Target, the N-terminal domain-containing protein of the replicative helicase inhibitor G39P from unclassified Clostridium: MNKEVFKEQMDILLIAYPNWRIKETDPTTMKVWYESLTENGFNDDNFPKVVKAYMTKECLPPTIASLIDCKKRNGLYEKKKPKLNFVYRDL
Starting binder, a nanobody of 116 residues: QVQLVESGGGLVQPRGSLRLSCAASGFVSAIKGISWYRQAPGKEREMVSTIIFRYNFKNYSDSVKGRFTISRDNAKNTVYLHMNSLKPEDTAVYYCNAHLRDSRPWGQGTQVTVSS

Predicted complex (target, then binder):
């Protein structure tokens, strides 16, 4: 996931959940969140969609687990390769 | 630098309506969202409503849901708080607060008084 996309979406969540007790100024904390979300299939396409869906429904500040659950419930998995089947079939 | 000026406060009867304006100036392109807060005498400042520009996301405190509406006029760099069905409990100084990456500037506030 692009680091600017990650930071933008985390900033949005911080605005939306003002009582969120996260150490957003701690680089180690933000690195753990970045790596954990990236390893769980969050990317430039799906992370903004998950953040939007989460904010629409959830009154509590997010956790890594609740964002993963939100991704799963909304079917926002990482996209597979673009239609390479079309390319293979046409060759 | 970002400056915020609130306006539209005043004295209104119960069940009346007011529209507050938060006019932003300076480096307005850096603003990610605007929040309205209010502070009644002897109380802590509390969030009333927030708009986040990216998703046109709007949030309201439980005490104002269904009565207040937040909106944005992008051309005027102004965020509005439309207050309907006003109650004496809504009496406070109302502040707007801008959300930037590294700062949260405040306006000076506008007084809203709901009298019987």
């Amino acid at each position: 996931m692009n680091k600017e996309v990650f930071k933008e979406q985390m900033d949005i969540l911080l605005i939306a959940y003002p009582n969120w007790r996260i150490k957003e100024t701690d680089p180690t904390t933000m690195k753990v969140w970045y790596e954990s979300l990236t390893e769980n299939g969050f990317n430039d396409d799906n992370f903004p969609k998950v953040v939007k869906a989460y904010m629409t429904k959830e009154c509590l500040p997010p956790t890594i687990a609740s964002l993963i659950d939100c991704k799963k419930r909304n079917g926002l998995y990482e996209k597979k390769k673009p239609k390479l089947n079309f390319v293979y079939r046409d060759l | 630098q970002v400056q915020l000026v609130e306006s539209g406060g005043g004295l209104v009867q119960p069940r009346g309506s007011l529209r507050l304006s938060c006019a932003a100036s300076g480096f307005v392109s850096a603003i990610k969202g605007i929040s309205w807060y209010r502070q009644a005498p002897g109380k802590e400042r509390e969030m009333v409503s927030t708009i986040i520009f990216r998703y046109n996301f709007k949030n309201y405190s439980d005490s104002v849901k269904g009565r207040f509406t937040i909106s944005r006029d992008n051309a005027k760099n102004t965020v509005y708080l439309h207050m309907n069905s006003l109650k004496p409990e809504d009496t406070a100084v109302y502040y707007c607060n801008a959300h930037l990456r590294d700062s949260r500037p405040w306006g000076q506030g506008t007084q809203v008084t709901v009298s019987s």

Residues are numbered sequentially along each chain as shown. All structures and all binding outcomes here are computed; none has been measured in a laboratory.

The site on the target is mostly helical. Greasy side chains (I12, L14, I15, A16, V51, M55) lie among charged ones: acidic E8, D11 and E24, basic K7 and K52. Polar Q9 and the prolines P18 and P48 complete it. In the starting model, the binder's CDR2 supplies much of the interface: I52 packs on the target's I12, I15 and A16, R54 pairs with E8, Y55 spans Q9, I12, P48, K52 and M55, and F57 covers A16 and M55. CDR1 adds K32, which pairs with the target's D11. CDR3 adds H99 against I15, and R101 near E4 and K7.

The first step combines Y55R and F57K in CDR2. Y55 hydrogen-bonds to the target's Q9 and to the backbone of P48 and packs on I12, K52 and M55, while F57 packs on A16 and M55. The double mutant is a poorer predicted binder, and the start remains the current lead. The model gives no reliable placement for the new side chains. A likely reason is that two aromatic rings give way to charged chains over a largely greasy patch.

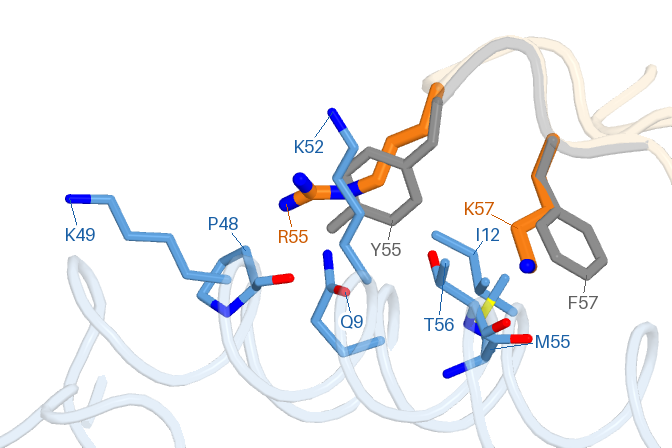
Binder mutations Y55R and F57K (new side chains orange, old ones gray) laid onto the earlier pose, with target residues including Q9, I12, K52 and M55 in blue. Each close-up shows one of several predicted models, with close polar atoms joined by dashes; only those that persist from model to model count as bonds in the text.

The next step is T50S, also in CDR2, where T50 only grazes the target's I15. The mutation is predicted to be deleterious, so T50 stays. No dependable contacts can be read for S50. Serine lacks threonine's methyl group, which may cost some greasy contact near I15.

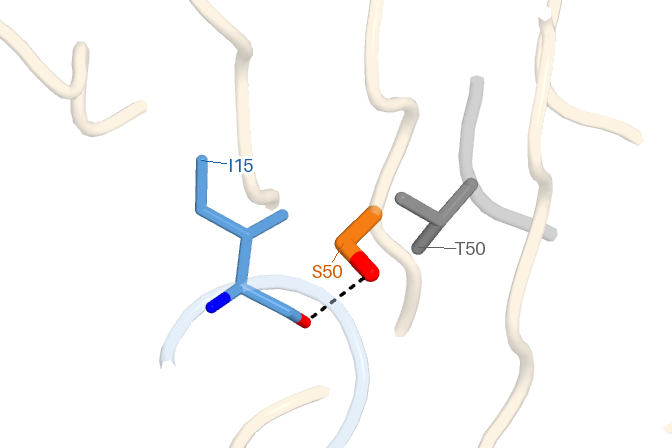
Binder mutation T50S beside target residue I15.

I52V and R101S come together in the following step. I52 packs on the target's I12, I15 and A16; R101, in CDR3, pairs with E4 but also sits close to K7, which has the same charge. The pair is a better predicted binder and becomes the current lead. V52 keeps I15 and A16, S101 has no steady contact, and T50 now packs on I15. Relief of the repulsion between R101 and K7 may contribute, though the two mutations are not separated.

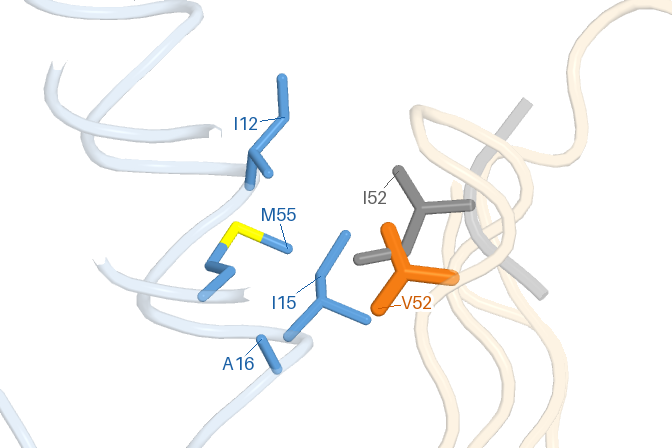
Binder mutation I52V with target residues I12, I15, A16 and M55.

Now T50M, R54K and Y55D are made at once. In the current lead, T50 packs on the target's I15, R54 pairs with E8 and packs on I12, and Y55 packs on I12, K52 and M55 while bonding to the backbone of P48. The result is a large predicted loss, and the lead is unchanged. The modelled complex is too uncertain to show what replaces these contacts. Putting a small, charged aspartate where a tyrosine ring packed is a plausible cause, but the mutations cannot be told apart.

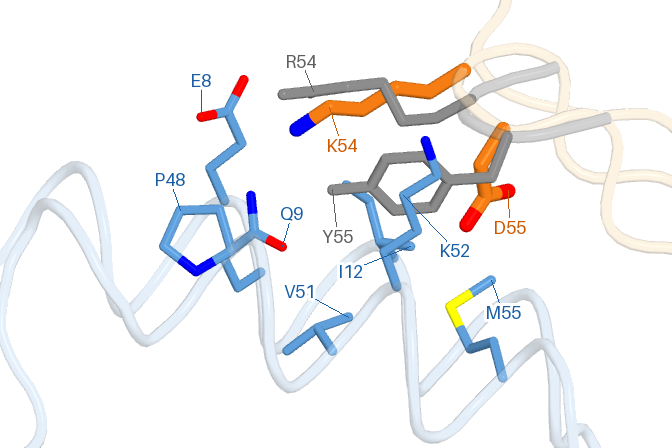
Binder mutations Y55D and R54K laid onto the earlier pose, with target residues including E8, I12, P48, K52 and M55.

V52I is next paired with R54E. V52 packs on the target's I15 and A16, and R54 holds its salt bridge to E8 and packs on I12. This combination is expected to hurt, and it is not kept. No trustworthy new contacts emerge. The glutamate probably matters, since it would set a negative charge against the target's own negative E8, but the return to isoleucine may also play a part.

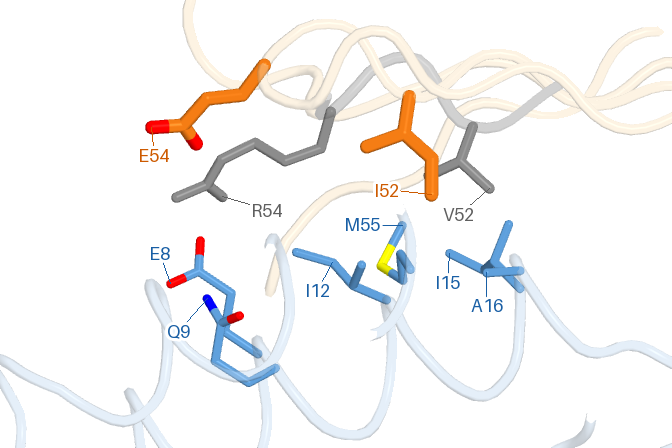
Binder mutations V52I and R54E with target residues including E8, I12, I15, A16 and M55.

The following step joins R54K to F57L. R54 again pairs with the target's E8 and packs on I12; F57 packs on A16, Y17 and M55. The modelled interface deteriorates, and the lead stands. Both changes are conservative, one keeping the positive charge and the other a greasy side chain. With no settled pose for the variant, the contacts do not explain the loss.

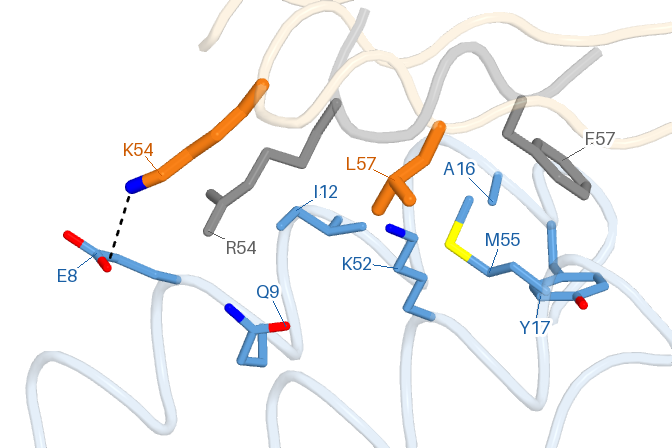
Binder mutations F57L and R54K with target residues including E8, I12, A16, Y17 and M55.

K32L, I51M and R54K are then introduced together. K32, in CDR1, pairs with the target's D11 and packs on I15; I51 has no steady contact; R54 pairs with E8 and packs on I12. The triple mutant is a better predicted binder and becomes the current lead. K54 reproduces the contacts of R54, L32 packs on D11 and I15, and M51 still touches nothing steadily. N59 loses a hydrogen bond to the backbone of the target's A16. Leucine may suit greasy I15 better than lysine does, but the gain cannot be assigned to one mutation.

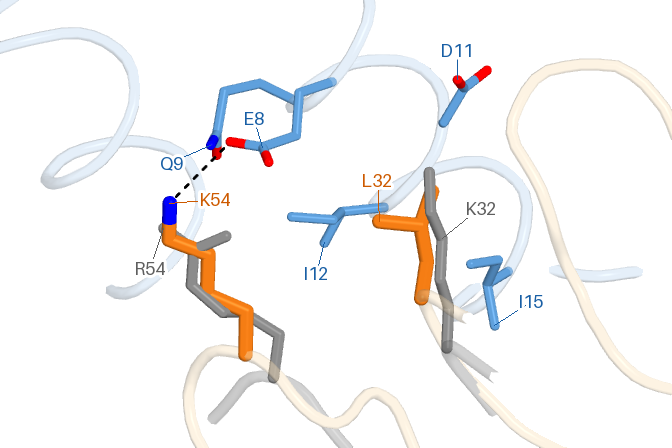
Binder mutations R54K and K32L with target residues E8, Q9, D11, I12 and I15.

K54W is tried alone. K54 forms the salt bridge to the target's E8 and packs on I12. The outcome is a large predicted loss, so lysine is retained. W54 has no well-defined position in the model. Tryptophan can still pack but carries no positive charge to answer E8, which is the likely reason.

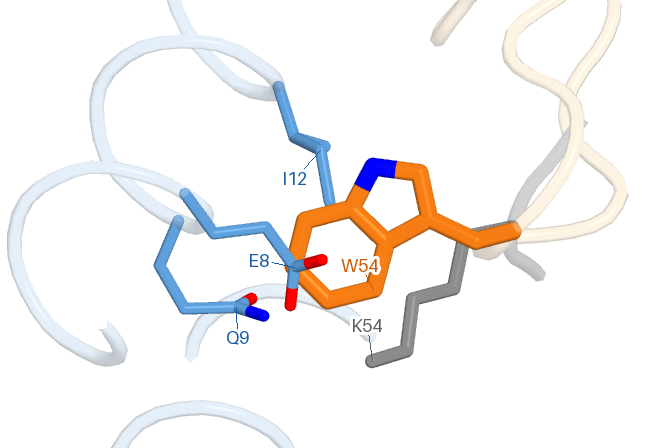
Binder mutation K54W laid onto the earlier pose, with target residues E8, Q9 and I12.

The next step reverses two mutations and adds one: L32K, M51I and Y55F. L32 packs on the target's D11 and I15, M51 has no steady contact, and Y55 has its hydrogen bonds to Q9 and the P48 backbone as well as its packing on I12, K52 and M55. The combination is a poorer predicted binder and is dropped. F55 packs only on K52 and M55, K32 and I51 make slight contacts, and T50 and N59 gain hydrogen bonds to the backbones of I15 and A16. Phenylalanine has no hydroxyl with which to replace tyrosine's hydrogen bonds, which may outweigh those gains, though the reversals could matter too.

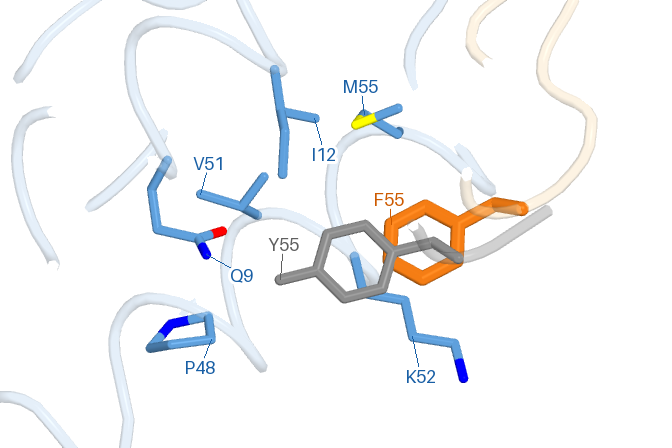
Binder mutation Y55F with target residues including Q9, I12, P48, K52 and M55.

V52D is a single mutation in the middle of CDR2. V52 packs on the target's I12, I15, A16 and M55. The modelled interface improves greatly, and D52 joins the current lead. D52 still packs on I12 and I15, while T50 hydrogen-bonds to the backbone of I15 and packs on P18, and N59 bonds to the backbone of A16. An acid replacing a greasy residue here is surprising, and D52 has no charged partner in the model. The neighbours' new bonds may help, but similar ones appeared in the previous, poorer variant, so the contacts leave much of the gain unexplained.

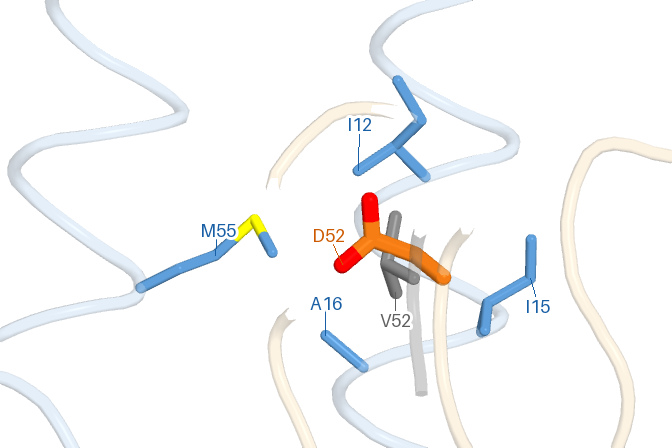
Binder mutation V52D with target residues I12, I15, A16 and M55.

S101K follows, in CDR3. The backbone of S101 hydrogen-bonds to the target's K7. The mutation is predicted to be deleterious, and S101 stays. K101 pairs with E4 and packs on K7. The new salt bridge evidently does not compensate, perhaps because two positive charges now sit side by side.

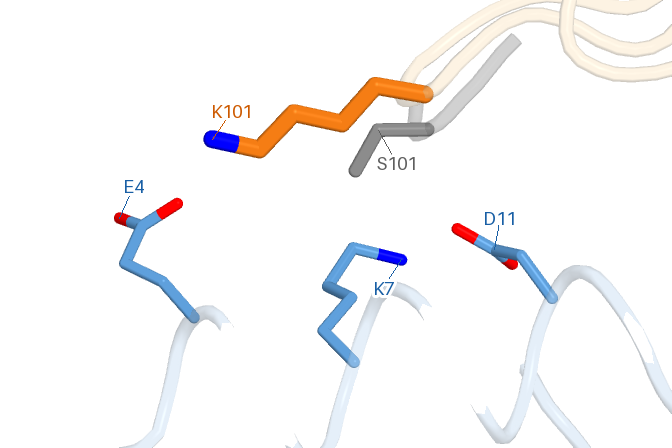
Binder mutation S101K with target residues E4, K7 and D11.

M51L, K54G and H99Y are made together next. M51 barely reaches the target's I15; K54 pairs with E8 and packs on I12; H99 hydrogen-bonds to D11 and packs on D11, L14 and I15. This is a large predicted loss, and the lead does not change. The model does not settle on new contacts. Glycine has no side chain to reach E8 or I12, a probable contributor, but the share of each mutation is unknown.

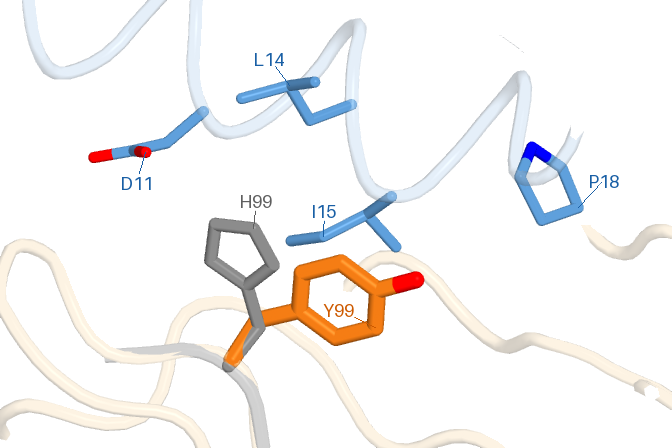
Binder mutation H99Y laid onto the earlier pose, with target residues D11, L14, I15 and P18.

Another triple mutant carries M51I, H99Y and R104E. M51 and H99 have the contacts just described, and R104 pairs with the target's D11 and E24 although it lies close to K7. The variant is expected to hurt badly and is set aside. Its pose is again unclear. The charge reversal at R104 would place glutamate against two acids, a likely part of the damage, but H99Y is present as well.

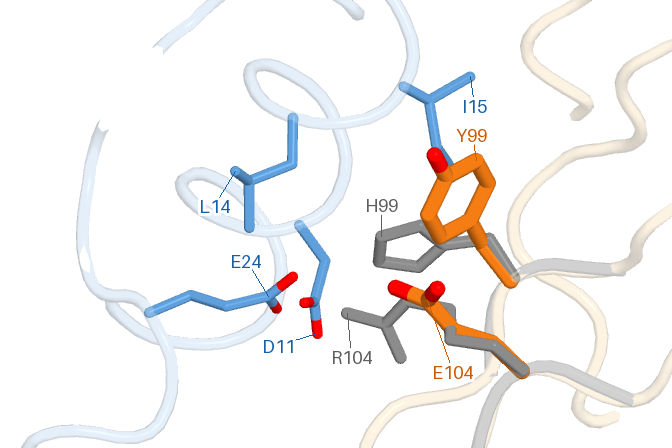
Binder mutations H99Y and R104E laid onto the earlier pose, with target residues D11, L14, I15 and E24.

D52V, Y55T and S101Q are combined in the next step. D52 packs on the target's I12 and I15, Y55 makes its full set of bonds and packing contacts, and S101 makes its backbone bond to K7. The modelled interface deteriorates sharply, and the lead holds. V52 packs on I12, I15 and A16, and Q101 on K7, but T55 has no steady contact; K54 loses its packing on I12, and H99 its contacts with D11. Threonine is probably too small to do tyrosine's work, though undoing D52 may also cost.

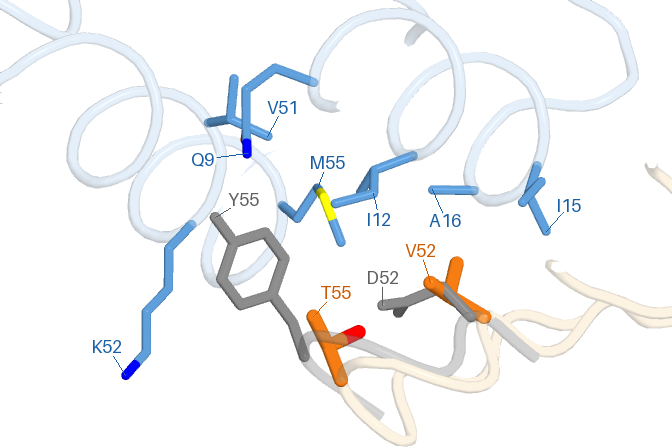
Binder mutations Y55T and D52V with target residues including Q9, I12, I15, K52 and M55.

F57L now stands alone. F57 packs on the target's A16 and M55. The mutation is predicted to be neutral, and F57 is kept. L57 packs on M55 and T56 instead, and R104 no longer sits close to K7. A greasy side chain of either shape seems to serve here.

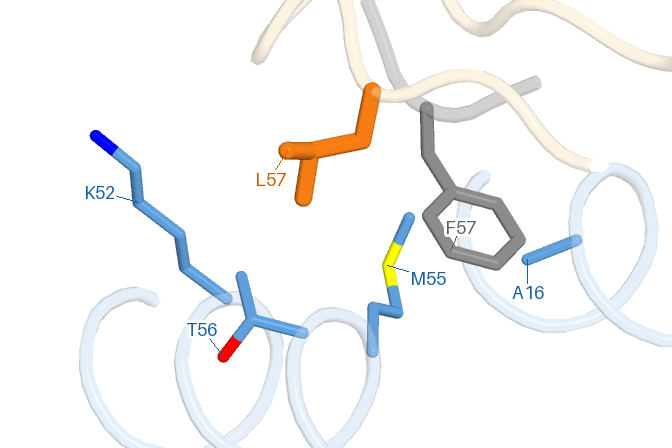
Binder mutation F57L with target residues A16, K52, M55 and T56.

G33A is joined to S101N. G33, in CDR1, barely meets the target's I15, and the backbone of S101 bonds to K7. The pair brings a large predicted loss and is rejected. No firm contacts can be given for A33 or N101. Even a methyl group may be too much at position 33, but the test does not isolate it.

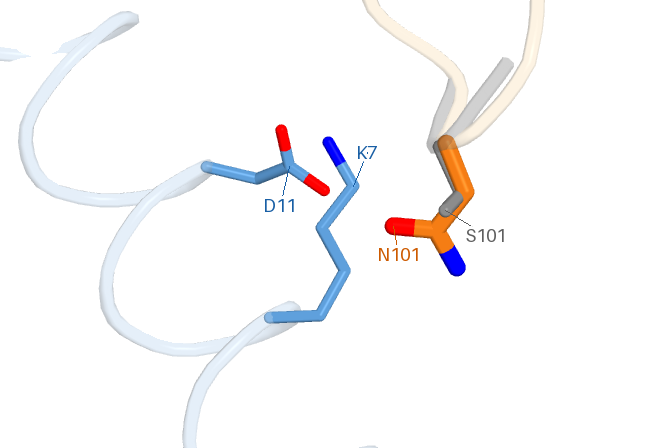
Binder mutation S101N laid onto the earlier pose, with target residues K7 and D11.

G33I is then combined with H99F. G33 lies lightly against the target's I15, while H99 bonds to D11 and packs on D11, L14 and I15. Again the predicted loss is large, and both original residues remain. The new arrangement is not resolved. Phenylalanine could still pack but cannot hydrogen-bond to D11 through its side chain, a possible reason alongside the added bulk at 33.

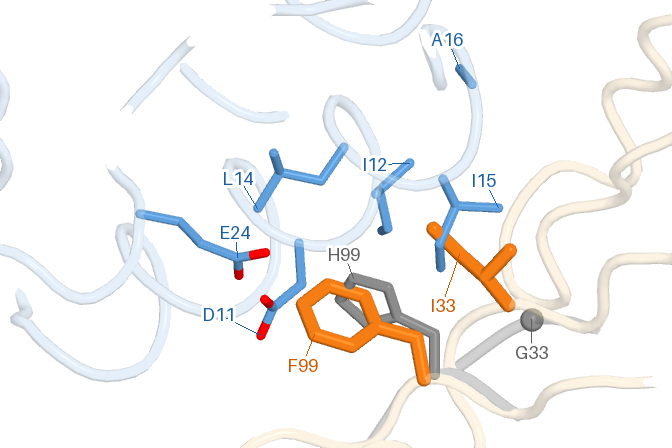
Binder mutations H99F and G33I laid onto the earlier pose, with target residues including D11, L14, I15 and E24.

N59L is paired with S101K. The side chain of N59 hydrogen-bonds to the backbone of the target's A16, and the backbone of S101 to K7. The double mutant is a far poorer predicted binder, and the lead is unchanged. Its contacts cannot be read with confidence. S101K alone cost less, so N59L probably adds to the harm: leucine's side chain cannot form that hydrogen bond.

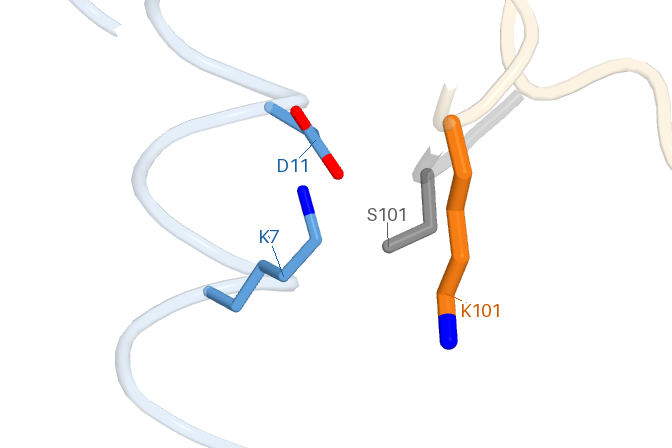
Binder mutation S101K with target residues K7 and D11.

The best design overall is therefore the one reached with V52D. It differs from the start by K32L, I51M, I52D, R54K and R101S, and is a far better predicted binder than the start.

Final design: QVQLVESGGGLVQPRGSLRLSCAASGFVSAILGISWYRQAPGKEREMVSTMDFKYNFKNYSDSVKGRFTISRDNAKNTVYLHMNSLKPEDTAVYYCNAHLSDSRPWGQGTQVTVSS

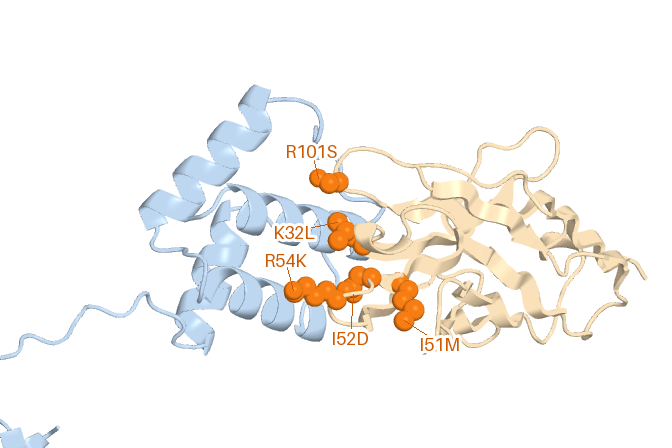
The whole final complex, with the target in pale blue, the binder in pale orange, and the side chains that differ from the start as orange spheres.

The predictions favor a binder that meets this target mainly through CDR2, with support from CDR3. Position 55 wants tyrosine, which combines an aromatic ring with hydrogen bonds; arginine, aspartate, phenylalanine and threonine all appeared in poorer variants, though always with other mutations. Position 54 wants a positive charge facing the target's E8: lysine serves well, and tryptophan alone is very costly. Position 52 favors aspartate strongly over valine, for reasons the contacts only partly show. Position 57 accepts phenylalanine or leucine. Position 50 favors threonine over serine, and asparagine at 59 appears useful for its bond to the backbone of A16.

In CDR3, position 101 favors small serine over lysine, whose charge falls beside the target's K7. H99 and R104 face the acidic D11, and R104 also meets E24; replacing either came with large predicted losses, but only in combinations. In CDR1, leucine at 32 belongs to a favorable set, and glycine at 33 is best left alone until a substitution is tested singly. The main things to avoid are negative charge near E8, D11 and E24, extra positive charge near K7, and the loss of the tyrosine at 55.